A methionine sits midway along a helix of the target, a Roadblock/LAMTOR2 domain-containing protein, with hydrophobic neighbours around it, a lysine toward one end and a glutamate toward the other. A three-helix minibinder of 67 residues lies against this surface. All structures and binding outcomes here are computed predictions, and none comes from an experiment.

Target sequence: MLSIPTRKRTAPTQLLQLAKAEAHNILMNTRGVDFVMICSSDGFELGTVSHKNHHNTTKLAAVSSSILAMVTAFLKEIQLTGCNNITLDADNGKAILTAIPAVHYPMVMVTLSNKEVLLGQLLYSLKKASQTIAEADGE

Starting binder: DVMKEFKKLLKELKNAPDDEIIEIAKKARKLNEEAAKKIDDKEEKIEFILEFIIMLVKFLLNDIDDQ

The two are predicted to dock like this:
Amino acid sequence: MLSIPTRKRTAPTQLLQLAKAEAHNILMNTRGVDFVMICSSDGFELGTVSHKNHHNTTKLAAVSSSILAMVTAFLKEIQLTGCNNITLDADNGKAILTAIPAVHYPMVMVTLSNKEVLLGQLLYSLKKASQTIAEADGE
Amino acid sequence: DVMKEFKKLLKELKNAPDDEIIEIAKKARKLNEEAAKKIDDKEEKIEFILEFIIMLVKFLLNDIDDQ
Repeated sequence: MLSIPTRKRTAPTQLLQLAKAEAHNILMNTRGVDFVMICSSDGFELGTVSHKNHHNTTKLAAVSSSILAMVTAFLKEIQLTGCNNITLDADNGKAILTAIPAVHYPMVMVTLSNKEVLLGQLLYSLKKASQTIAEADGE
Repeated sequence: DVMKEFKKLLKELKNAPDDEIIEIAKKARKLNEEAAKKIDDKEEKIEFILEFIIMLVKFLLNDIDDQ
């Protein structure tokens, strides 16, 4: 029986603390946001903050990271590089998948919001949070 | 049929216990990646990848609504 890695892909404690702090800031400072999750590009949940409980964050992390990866592959085929955001505008709210392009520890930020969120404000906040986290990994 | 296998993996994912979710999702991602590599025609490859993306997005949105 081959030795199987015993650890999920993770990030250094300080980077994770920064990512969780950025997620918390978005949740608390953006009206209409109900849920923000950080996950690894491999689909592992790394941290979650929310105003209400979501029972299956594991499934959300795995599917969201897979969508981002496949959209990135699609964009490459049409000669666009790097997917920064995917906004899914549903009848009852929005799901926003934001790439965190950290060189050593790429991550995904998953944000769930109601219909009334100011999308421009939210997207700007997510972009700034992503840049902050990615720059911290670049050191 | 790759599409039938992908749909089967999504059905498994819907009801999977937490400790199986990542492996099922990895299988689904790998299935798309490996099948897409075998498609030589650029337009056909794009349509193939988009079909998988659409199914995953529908899966995600339905899962969120079921919460």

That methionine is target M70. Binder helix 3 runs past it, reaching from target E77 to K59, while helix 2 meets the target loop from S41 to F44. Each variant is compared with the baseline, the best design so far, from which it is made.

## Position 21

What does I21->A do in binder helix 2? It ranks worse and is dropped. Isoleucine rests against target T58 and K59, which alanine only grazes, and binder D63 also loses its salt bridge to that lysine. A methyl group is probably too small for this space.

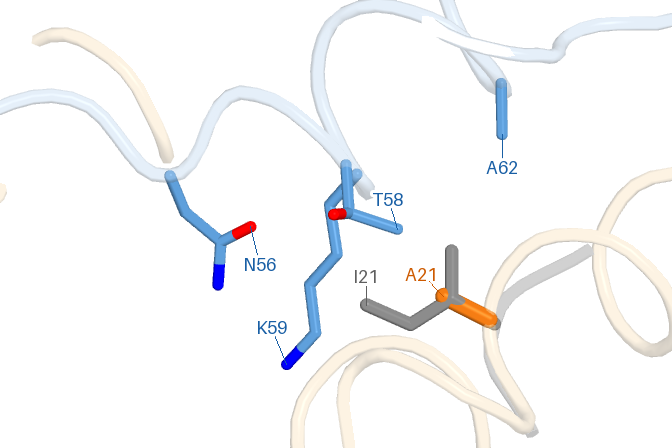
I21->A beside target T58, K59 and A62, with the old side chain gray, the new one orange and target residues blue. Throughout, dashed lines are the polar contacts of just the one model drawn; some don't hold up in repeat predictions, and the text doesn't count them.

## Position 32

How does N32->F fare, further along helix 2? It comes out ahead in the prediction and becomes the baseline. Both side chains touch target M70, but an aromatic ring likely suits the greasy methionine better than an amide does. Binder F6 now reaches M70 too, and binder I49 meets target A73.

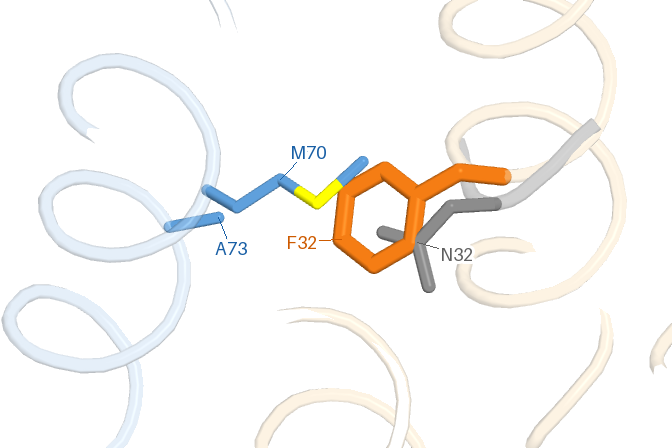
N32->F with target M70 and A73.

## Positions 32 and 50

What follows from F32->D/L50->F? The pair ranks worse, so the baseline stands. The positions still touch target M70 and F74, respectively, but the salt bridge from binder K45 to target E77 disappears. Placing a charge against methionine is a plausible cost, though either edit could be responsible.

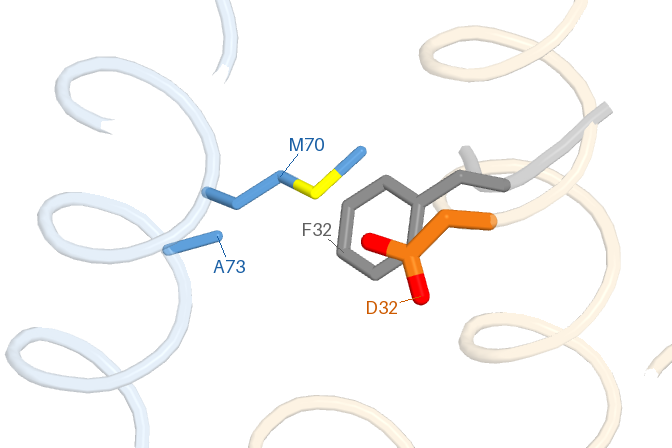
F32->D with target M70 and A73.

## Positions 62, 64 and 67

How does the binder's C-terminal end respond to N62->E/I64->L/Q67->N? The variant ranks better, and all three edits carry forward. Position 64 shifts from target L60 to target H55 and L112. Position 67 trades a hydrogen bond with the backbone of target N56 for one with H55, while position 62 has no lasting contact in either form. The gain cannot be assigned to one edit.

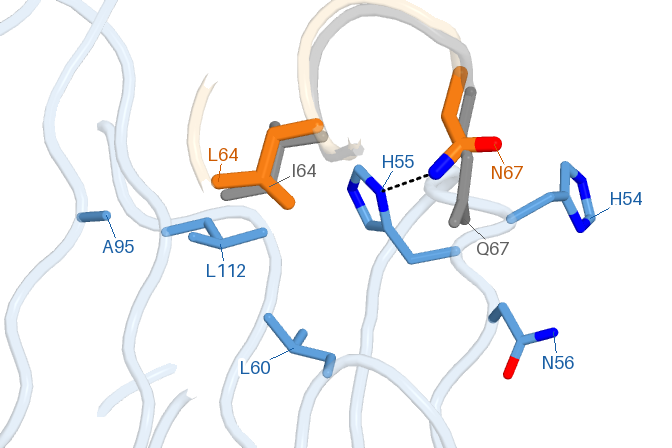
Q67->N and I64->L among target H55, N56, L60 and L112.

## Positions 22, 32 and 64

Where does I22->R/F32->L/L64->A land? It comes out far behind in the prediction and is discarded. Arginine keeps isoleucine's contact with target F44 but brings positive charge close to target R9. Leucine still touches target M70, although binder F6 no longer does, and alanine gives up target H55 and L112. Repulsion and lost packing may add together.

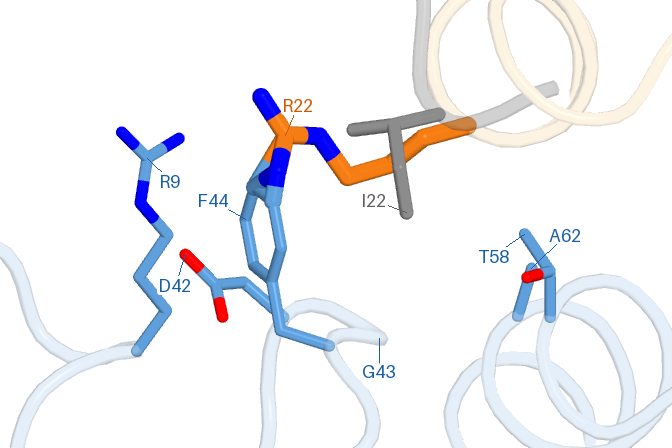
I22->R near target R9, F44 and T58.

## Positions 18 and 63

What happens when D18->N/D63->I removes two negative charges? The ranking hardly moves, and neither edit is kept. Position 18 exchanges a hydrogen bond to target N56 for contact with T58. Position 63 loses its salt bridge to target K59, but still lies against it and adds target V63, so packing may offset the polar losses.

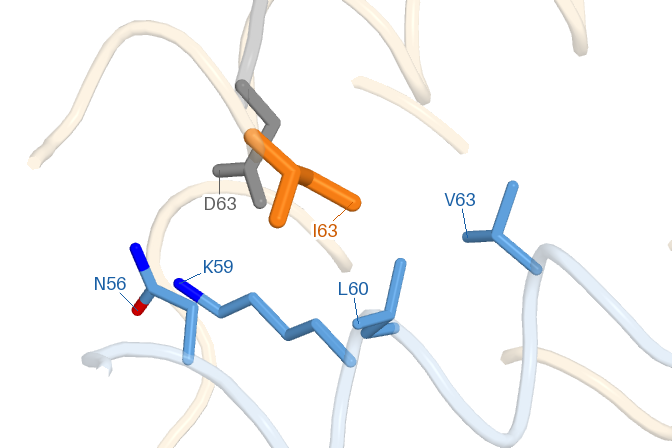
D63->I with target N56, K59, L60 and V63.

## Position 18

What does D18->N do alone? It ties with the baseline, which stays. Aspartate and asparagine both hydrogen-bond to target N56, suggesting that this contact needs no charge.

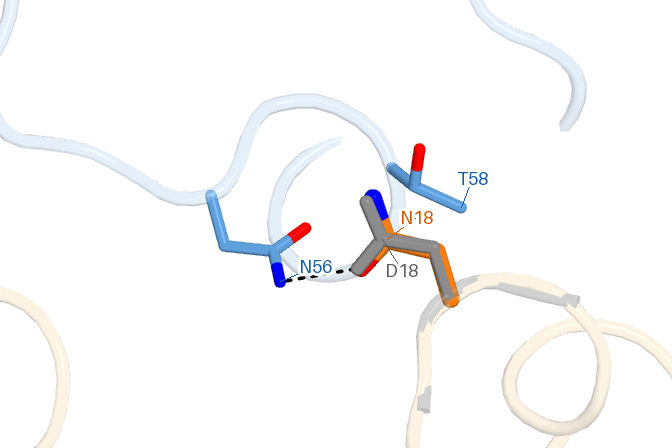
D18->N beside target N56 and T58.

## Position 26

How does K26->Q in helix 2 compare? It ranks about the same and is left out. Lysine lies against target F44, whereas glutamine only brushes it and target D42, so that packing seems to contribute little.

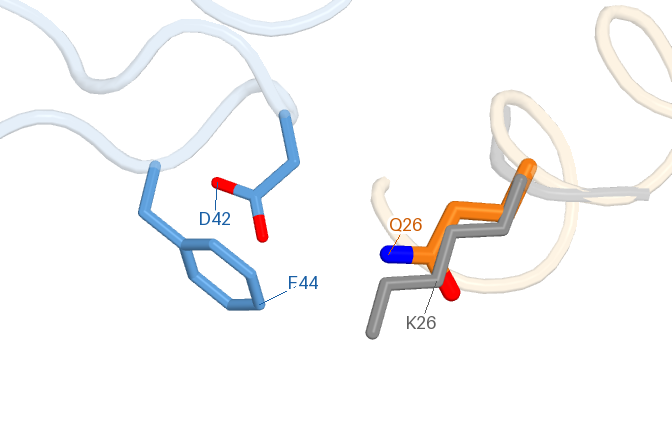
K26->Q beside target D42 and F44.

## Positions 60 and 63

What comes of L60->R/D63->E in helix 3? It ranks far worse and is set aside. In the baseline, binder L60 nestles against target V63 and I67, and binder D63 pairs with target K59. Neither new side chain can be placed reliably. Forcing arginine into a hydrophobic patch is a likely problem, but no dependable structure confirms it.

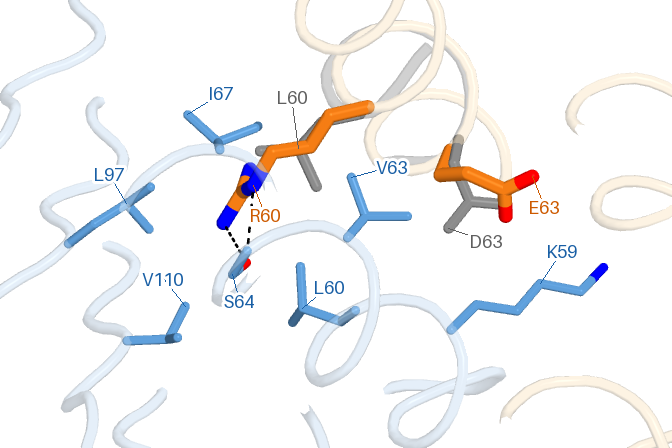
L60->R/D63->E with target K59, L60, V63 and I67.

## Positions 14 and 63

Where does K14->W/D63->L place the design? It comes out ahead in the prediction, and both edits enter the baseline. Position 14, in helix 1, keeps its backbone hydrogen bond to target K59. Leucine gives up the salt bridge and lies against target N56 and K59, perhaps exploiting the hydrocarbon stem of the lysine. Binder L60 also regains contact with target L60. This variant alone cannot separate the two edits.

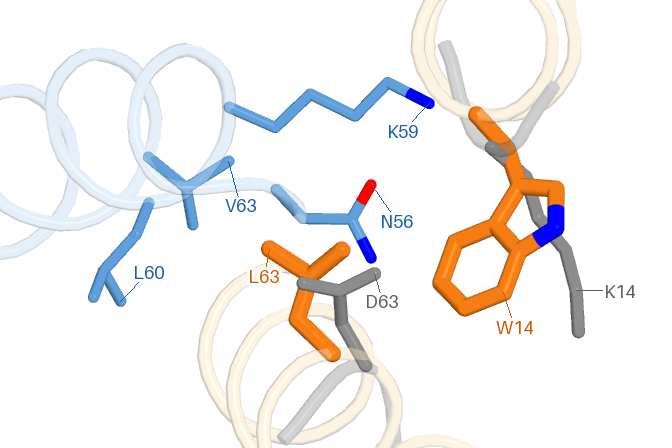
K14->W/D63->L around target N56, K59, L60 and V63.

## Position 21

What is the effect of I21->V? The prediction is essentially level, and isoleucine stays. Valine preserves the contacts with target T58 and K59 that alanine nearly lost, so a smaller branched side chain appears sufficient.

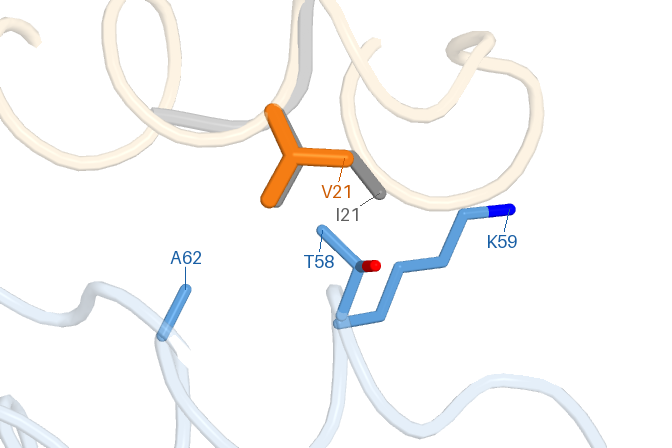
I21->V with target T58, K59 and A62.

## Positions 14, 21 and 36

How does W14->K/I21->V/A36->K turn out? It ranks about even, leaving the baseline in place. Valine again meets target T58 and K59, and binder K36 skims target A73 where alanine had no regular partner. Position 14 bonds through its backbone with either side chain, which hints that leucine at 63 mattered more than tryptophan in the earlier gain.

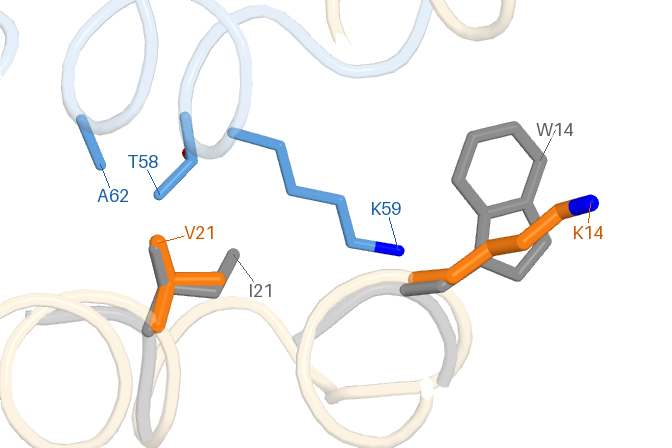
I21->V and W14->K near target T58, K59 and A62.

## Positions 13, 16 and 64

What does L13->D/A16->W/L64->Y bring? The variant falls far behind in the prediction and is dropped. Positions 13 and 16 lose their faint contacts around target K59. Tyrosine leaves target L60, keeps L112, reaches N92 and G93, and hydrogen-bonds to the backbone of target S113. Binder F6 also parts from target M70. Aspartate might disturb the packing of helix 1, but the cause is unresolved.

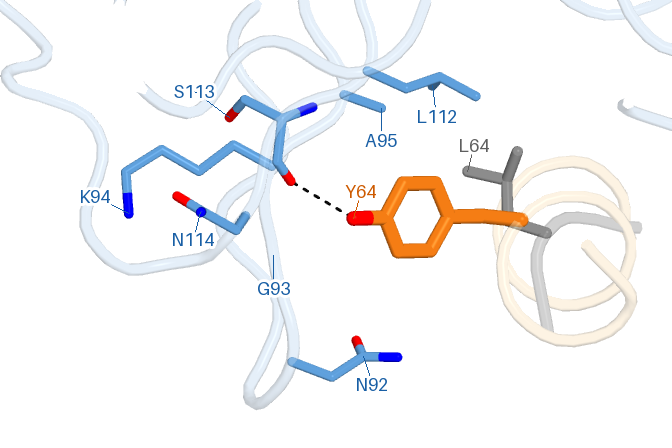
L64->Y among target N92, G93, L112 and S113.

## Positions 16, 45 and 56

How does A16->P/K45->T/L56->M rank? Worse than the baseline, so none of it is retained. Proline makes fuller contact with target K59, but threonine cannot keep the salt bridge to target E77. Methionine touches target V63 in place of S66, and binder R29 loses its hydrogen bonds to target S65 and S66. These polar losses may outweigh the new packing.

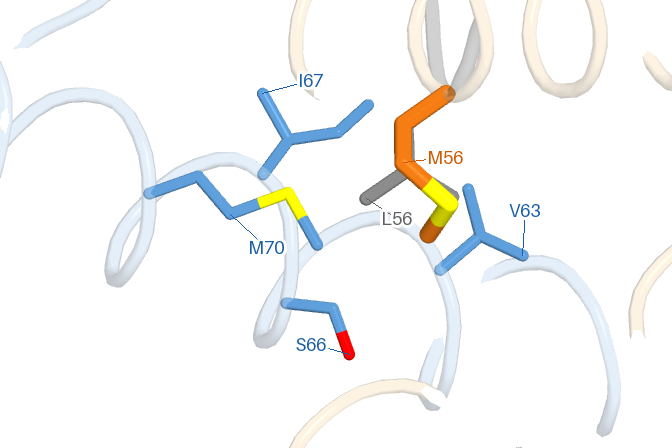
L56->M with target V63, S66, I67 and M70.

## Position 63

What if L63->E puts an acid beside target K59? It comes out behind in the prediction, and leucine stays. Glutamate forms a salt bridge with K59 and a hydrogen bond to the backbone of target N56, so the contacts alone do not explain the result. Possibly those bonds fail to repay the cost of stripping water from the charge.

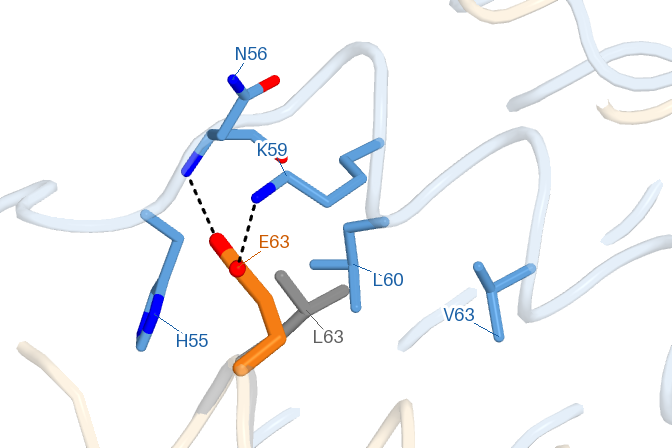
L63->E near target H55, N56 and K59.

## Positions 50, 59 and 64

How does helix 3 take L50->R/F59->W/L64->F? The combination ranks worse and is not adopted. Arginine nearly loses leucine's contact with target F74. Tryptophan touches target K59 as well as V63, while phenylalanine keeps target L112 but not L60. Reduced hydrophobic packing at either end is a reasonable suspect.

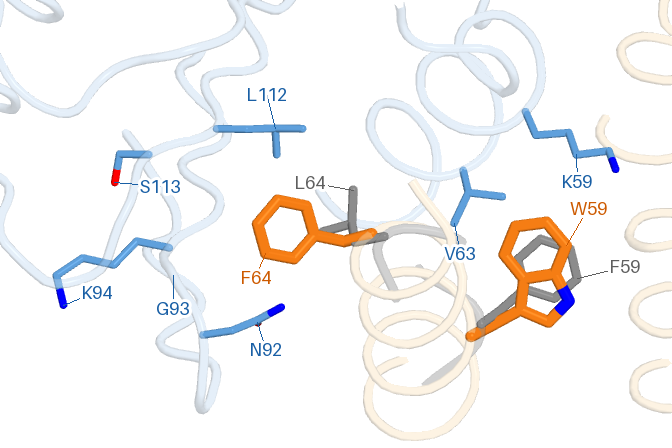
L64->F and F59->W with target K59, V63 and L112.

## Position 18

What does D18->N do now that the aspartate rests on target T58? It makes no appreciable difference, and the baseline holds. Asparagine scarcely reaches T58, suggesting that this contact is peripheral.

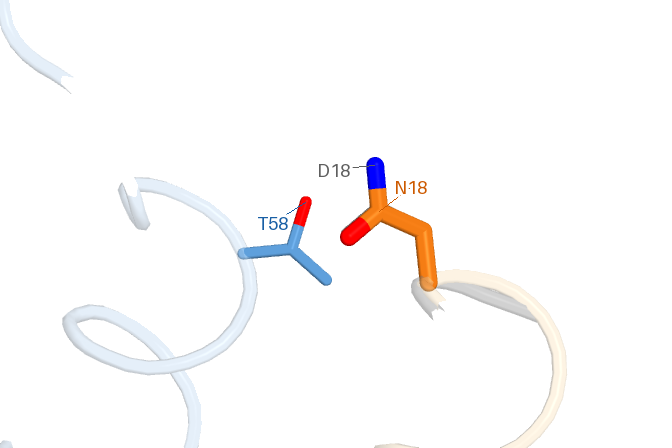
D18->N beside target T58.

## What the target wants

The best design carries K14->W/N32->F/N62->E/D63->L/I64->L/Q67->N. It ranks far better than the start, and its interface is predicted with confidence.

Final binder: DVMKEFKKLLKELWNAPDDEIIEIAKKARKLFEEAAKKIDDKEEKIEFILEFIIMLVKFLLELLDDN

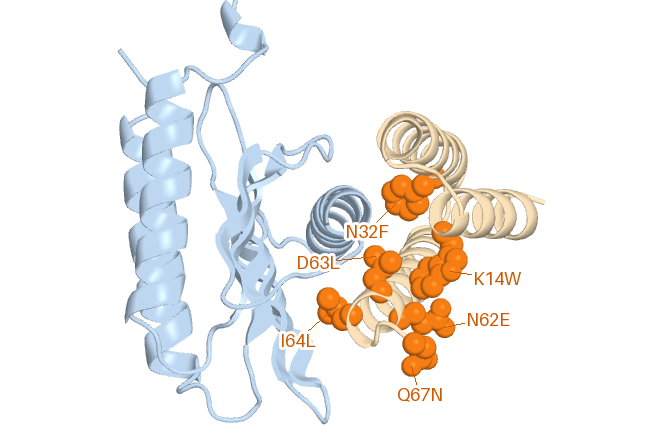
The final complex, with the target pale blue, the binder pale orange and side chains that differ from the start as orange spheres.

The predictions favor a long hydrophobic face on binder helix 3. Binder I46, I49 and L50 cover target F74, while binder I53, L56, V57, F59 and L60 follow the target helix from V71 to V63. Phenylalanine at binder position 32, against target M70, is the one gain made by a single edit. Near target K59, the preference is for isoleucine or valine at binder position 21 and leucine over an acid at 63, although isoleucine at 63 brings no clear gain. Leucine also appears to suit position 64, beside target L112, but it is only ever changed alongside other residues.

The favored design keeps polar links from binder R29 to target S65 and S66, and from binder K45 to target E77, though neither position is tested alone. Binder positions 14, 18 and 26 seem tolerant of the swaps tried. The predictions disfavor alanine at 21 and, on the weaker evidence of combined edits, charges at binder positions 13, 22, 32, 50 and 60. An added salt bridge or hydrogen bond is no guarantee of stronger predicted binding.